The target is a Lentisphaerota protein annotated as the twitching motility protein PilT, or possibly one domain of it.

Target sequence: MKSIDTNILVRFLVGDDAAQAEIVRKTFERAERRGDSYFVCTAVVLELIWVLESVYELSGDEIRMSFEKMLQLPVLEFENRDIIAKLVESDRRHILDLPDLLIGLNAKIHGCDTTLTFDKKASGSTLFELLH

Starting binder, a 74-residue minibinder: SAEERKREFKESHLEAYVLGLETKDAEIKSEAASIAKELREAQKNLPDEEFYKELEILKERLKKAQEEYEKLQN

Computed backbone of the complex, before any changes:
Amino acid sequence: MKSIDTNILVRFLVGDDAAQAEIVRKTFERAERRGDSYFVCTAVVLELIWVLESVYELSGDEIRMSFEKMLQLPVLEFENRDIIAKLVESDRRHILDLPDLLIGLNAKIHGCDTTLTFDKKASGSTLFELLH
Amino acid sequence: SAEERKREFKESHLEAYVLGLETKDAEIKSEAASIAKELREAQKNLPDEEFYKELEILKERLKKAQEEYEKLQN
Repeated sequence: MKSIDTNILVRFLVGDDAAQAEIVRKTFERAERRGDSYFVCTAVVLELIWVLESVYELSGDEIRMSFEKMLQLPVLEFENRDIIAKLVESDRRHILDLPDLLIGLNAKIHGCDTTLTFDKKASGSTLFELLH
Repeated sequence: SAEERKREFKESHLEAYVLGLETKDAEIKSEAASIAKELREAQKNLPDEEFYKELEILKERLKKAQEEYEKLQN
């Protein structure tokens, strides 16, 4: 099984380079026909959120819809699918932005009680704890 | 107002982005991606008067792309 990087997902989601988007589309179609999948590690998920926010200025809703679409693709095997589902289900009024939510959830799955932070806003979530 | 411009951008961009996510047609997907990109460039670079002129053009292109998408669903 091969993994894919952030740029491949950006071309799939945003399609801002037609030639590369077509290559990705065909690659995913071939993989689907063969019953193959591609690994998407949590580091790529975090980078994807940052790129979609910073480069493409997508809203939280657009990013959630992007992950909802990707969860429907059998060719994508996420390192932790439950984290992705929780990002999609997060409330628009959630205290944490999506990168912080991902960071906190990933720590919890690895057995951490909380993630320490200097960010007072983030420490309002039970996933985080203010470092004094 | 700056708030109205931002709202108009967000609404149209969301519609274009969703169309691109949902369509299986390569031509519609390419058009949706182009519309979304041009919306982002207009929001970033254009003064208000030019932005609203471009927004009208892009909303019409989006309407046509959405109509084409609906025809393919039938």

The target's site includes helical residues such as Leu13, Val14, Glu62, Met65, Ser66 and Lys69, and the loops Gly15–Asp17 and Glu57–Ser59. Every structure and outcome here is computed, and none is measured. Each candidate changes the binder and is compared with the working design, the best so far.

Binder Leu21, in the first helix, rests against target Leu13 and Met65; Arg40, in the second, against target Tyr56. Would Leu21→Met/Arg40→Tyr make binding worse or better? Worse, by prediction. Met21 keeps those partners but lacks leucine's backbone hydrogen bond to target Lys69, while Tyr40 bonds to target Glu57. Either change could be responsible.

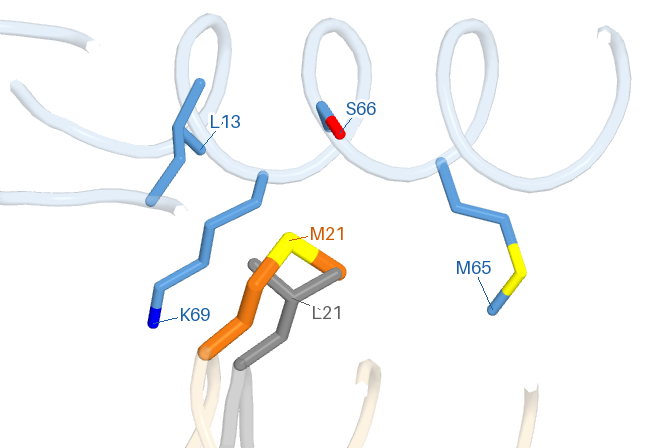
Leu21→Met near target Leu13, Met65, Ser66 and Lys69, with the old side chain gray, the new orange and the target's residues blue. Each close-up shows one of several predicted models, with close polar atoms joined by dashes; only those that persist from model to model count as bonds in the text.

Binder Lys44, in the second helix, has no steady target contact. Does Lys44→His lose or gain affinity? It is predicted to gain, and is carried forward. His44 has no steady partner either, so contacts do not explain the result.

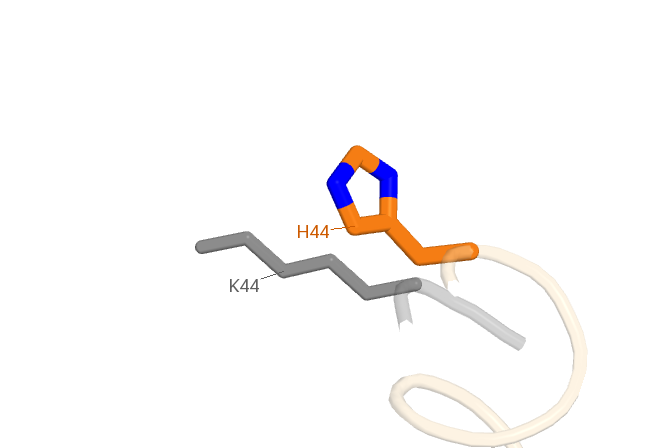
Lys44→His, with no target residue near enough to draw.

Binder Leu21 lies on target Leu13 and Met65. What does Leu21→Gln do to affinity? Predicted affinity falls sharply. Gln21 hydrogen-bonds to target Lys69 and the Leu13 backbone, but the nonpolar packing disappears, and binder Lys29 ends up near the like-charged Lys69. The new bonds probably cannot repay the loss of hydrophobic contact.

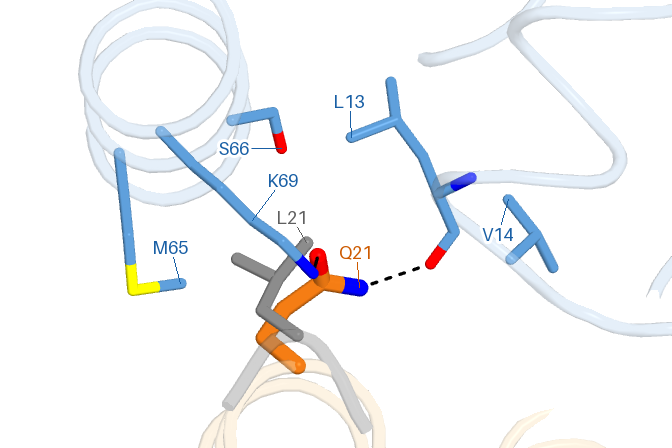
Leu21→Gln beside target Leu13, Val14, Met65, Ser66 and Lys69.

Binder Tyr17, in the first helix, touches target Val14, Leu58 and Glu62 and hydrogen-bonds to Ser66. Would Tyr17→Phe weaken or strengthen binding? It is expected to weaken it. Phe17 keeps Leu58 and Glu62 but loses Val14 and Ser66, and backbone bonds from binder Leu14 and Leu21 also vanish. The hydroxyl likely helps seat the helix.

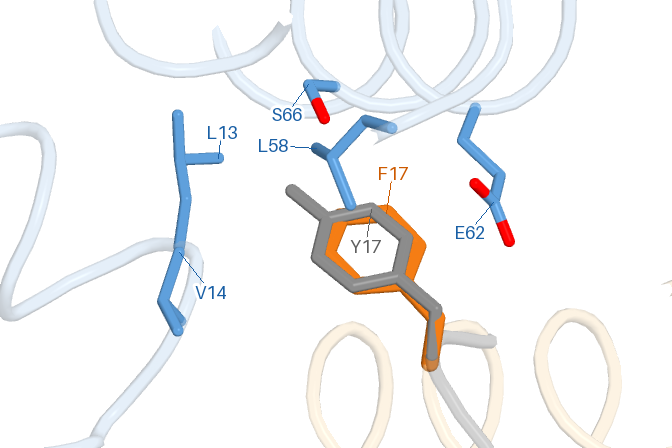
Tyr17→Phe among target Leu13, Val14, Leu58, Glu62 and Ser66.

Binder Ala33, in the second helix, sits against target Gly15. Does Ala33→Ile lose or gain affinity? It loses, as modelled. Ile33 finds no new partner, and binder Lys29 loses its hydrogen bond to the target Phe12 backbone. The branched side chain may hold the helix away from the loop.

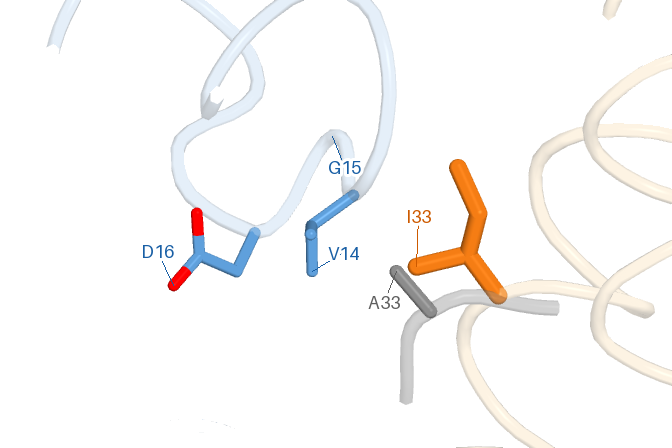
Ala33→Ile facing target Val14, Gly15 and Asp16.

Binder Leu14, in the first helix, contacts target Glu62 and Met65. What becomes of affinity with Leu14→Met? Predicted affinity rises, and Met14 joins the working design. It keeps both partners and reaches target Asp61, while binder His44 now hydrogen-bonds to target Glu57. A longer, unbranched chain seems to fit this surface better.

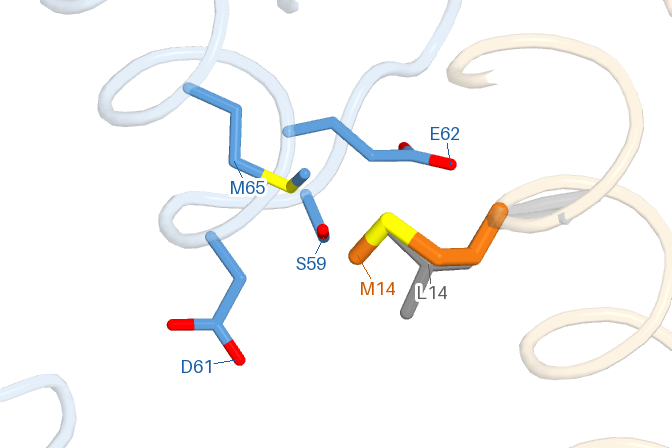
Leu14→Met with target Ser59, Asp61, Glu62 and Met65.

Binder Lys24, in the loop between the helices, only grazes target Arg25. Would Lys24→Leu make binding worse or better? Far worse, by prediction, and the binder can no longer be placed reliably. So faint a contact hardly explains this; perhaps the loop needs a polar residue.

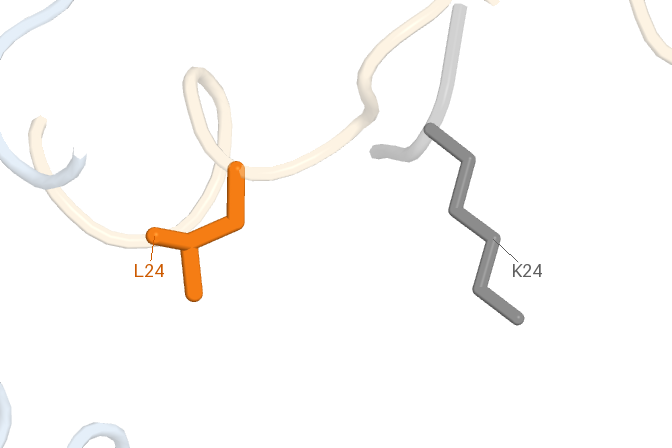
Lys24→Leu laid onto the earlier design's pose, with no target residue near enough to draw.

Binder Tyr17 bonds to target Ser66, and Lys29, in the second helix, to the target Phe12 backbone. Does Tyr17→Phe/Lys29→Leu lose or gain affinity? The prediction is a loss. Leu29 settles against target Gly15 and Arg25, but neither new side chain can hydrogen-bond. Since Phe17 already fared worse alone, Leu29's share is uncertain.

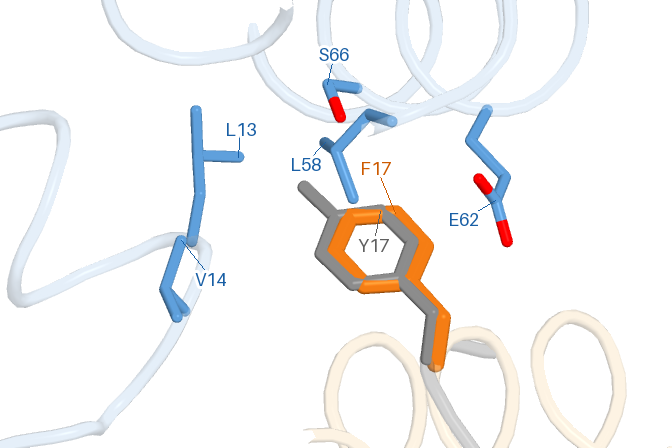
Tyr17→Phe near target Leu13, Val14, Leu58, Glu62 and Ser66.

Binder Glu22, in the first helix, brushes target Lys69, and Arg40 leans on target Tyr56. How does affinity respond to Glu22→Leu/Arg40→Lys? Computed affinity drops steeply. Leu22 has no steady partner, while Lys40 touches target Glu57 and bonds to the Val55 backbone. Removing an acid near Lys69 may hurt, but neither change is isolated.

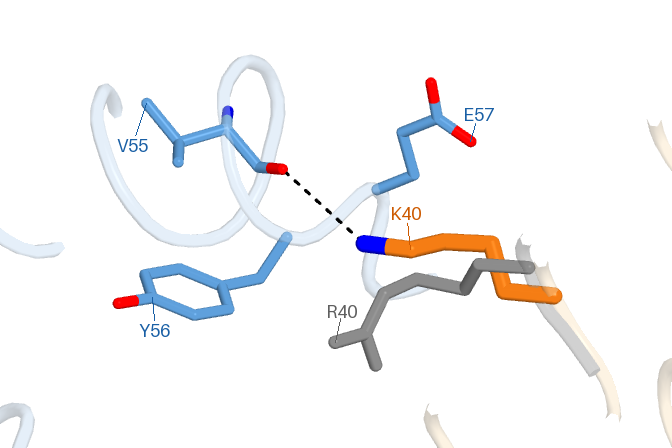
Arg40→Lys beside target Val55, Tyr56 and Glu57.

Binder Arg7, in the first helix, has no lasting target contact, and Arg40 still meets target Tyr56. Would Arg7→Glu/Arg40→Asn weaken or strengthen binding? It is predicted to strengthen it, and both changes stay. Glu7 remains unpartnered, and Asn40 touches target Glu57. Binder Ala26 gains target Ala18, and binder Lys29 gains target Val14 and Gly15, though binder Tyr17 and Ala33 lose their respective contacts with those two. The second helix may have resettled. Reaching Glu57 is not enough by itself, since Tyr40 and Lys40 did so too.

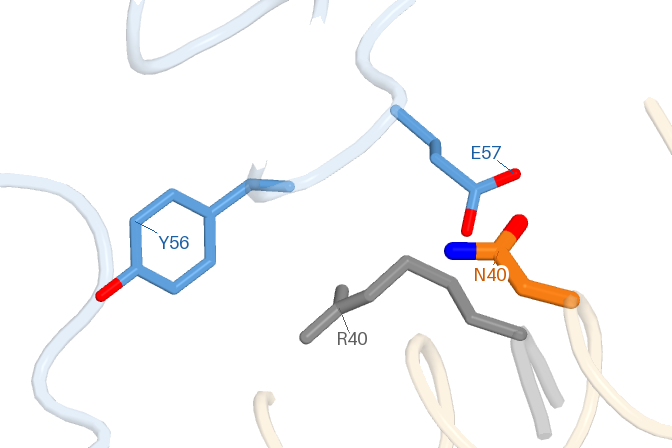
Arg40→Asn next to target Tyr56 and Glu57.

Binder His44 lies against target Glu57 and hydrogen-bonds to it. Does His44→Lys lose or gain affinity? Neither, to judge by the prediction, so His44 stays. Lys44 forms a salt bridge with Glu57, apparently an even trade. Histidine's earlier advantage does not show in this setting.

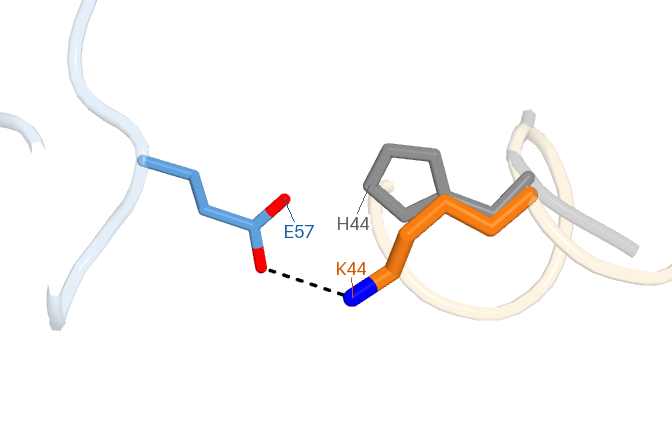
His44→Lys opposite target Glu57.

Binder Leu21 still covers target Leu13 and Met65. What does Leu21→Asp do to affinity? The predicted loss is large, and no dependable binding arrangement emerges. A short, charged side chain probably pays heavily to shed water against this nonpolar patch, in keeping with the glutamine result.

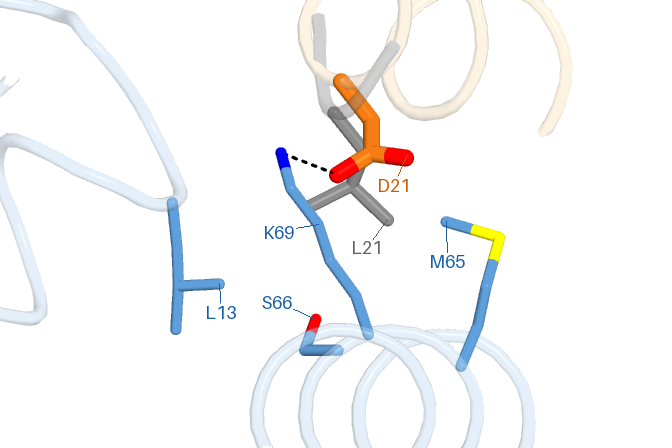
Leu21→Asp with target Leu13, Met65, Ser66 and Lys69.

Binder His13, in the first helix, hydrogen-bonds to target Glu62, and Tyr17 to target Ser66. Would His13→Lys/Tyr17→Phe make binding worse or better? Much worse, as computed. Lys13 makes a salt bridge with Glu62 and bonds to the target Glu57 backbone, but the Ser66 bond goes, and binder Met14 loses target Asp61 and its backbone bond to Glu62. The steeper fall than with Phe17 alone suggests that Lys13 adds harm, though the working design has changed since.

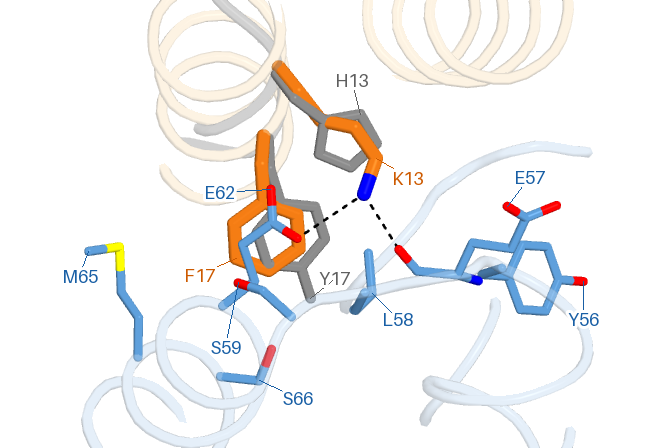
His13→Lys/Tyr17→Phe among target Tyr56, Glu57, Leu58, Ser59, Glu62, Met65 and Ser66.

Binder Lys29 bonds to the target Phe12 backbone and touches Val14 and Gly15, while binder Ser30 only skims target Gly15, Asp16 and Ala18. Does Lys29→Gln/Ser30→Phe lose or gain affinity? It is expected to gain, and becomes the working design. Gln29 bonds to the backbones of target Phe12 and Leu13, Phe30 lies over target Asp16 and Ala18, and binder Lys24 gains a backbone bond to target Arg25. An amide suits exposed backbone and a ring adds surface, so either may help.

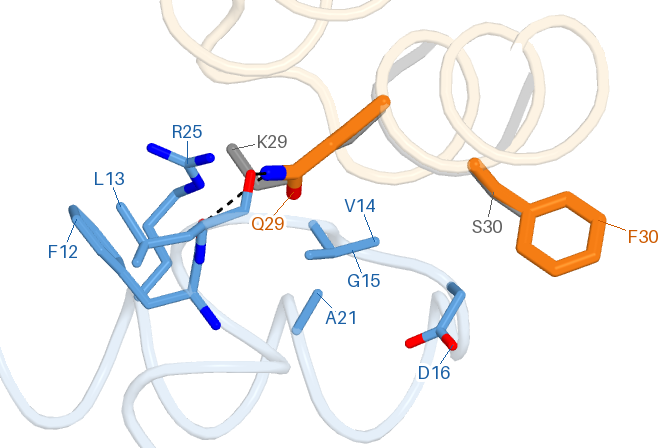
Lys29→Gln/Ser30→Phe with target Phe12, Leu13, Val14, Gly15, Asp16, Ala21 and Arg25.

Binder His44 remains bonded to target Glu57. How does affinity respond to His44→Arg? Predicted affinity is about the same, and His44 is retained. Arg44 forms a salt bridge with Glu57, as lysine did. Nearby water may blunt the benefit of a full charge.

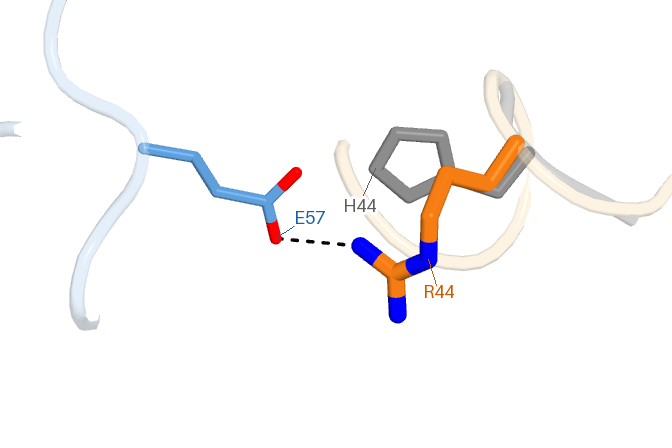
His44→Arg opposite target Glu57.

Binder Lys24 bonds through its backbone to target Arg25. Would Lys24→Asp weaken or strengthen binding? Neither appreciably, as modelled, so Lys24 stays. Asp24 keeps the bond, which needs no particular side chain. With the leucine result, this suggests that polarity matters more here than the sign of the charge.

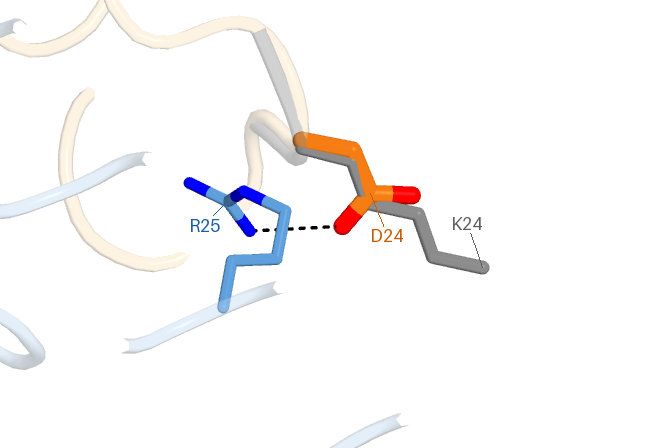
Lys24→Asp beside target Arg25.

The best design overall carries Arg7→Glu/Leu14→Met/Lys29→Gln/Ser30→Phe/Arg40→Asn/Lys44→His. It is predicted to bind far better than the start, with a confidently modelled interface.

Final binder: SAEERKEEFKESHMEAYVLGLETKDAEIQFEAASIAKELNEAQHNLPDEEFYKELEILKERLKKAQEEYEKLQN

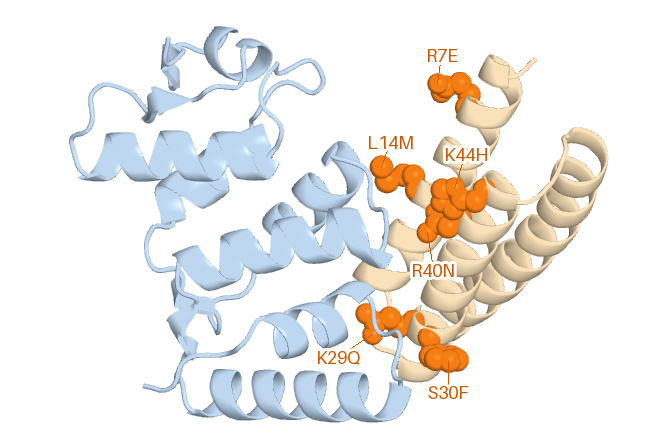
The whole final complex, with the target pale blue, the binder pale orange and side chains that differ from the start as orange spheres.

On the binder's first helix, the predictions favor Leu21 against target Leu13 and Met65, Met14 along target Asp61, Glu62 and Met65, and Tyr17 with its hydroxyl on target Ser66. Binder His13 bonds to target Glu62, and binder Val18 adds packing on Met65.

On the second helix, they favor Gln29 and Phe30 together, supplying hydrogen bonds to the target's Phe12–Leu13 backbone and a ring over its Asp16 and Ala18, with small Ala33 nearby. Near target Glu57, binder Asn40 is favored in company with Glu7, and position 44 accepts histidine, lysine or arginine.

They disfavor polar or charged side chains at binder position 21, loss of the hydroxyl at 17, a bulky branch at 33 and leucine at loop position 24.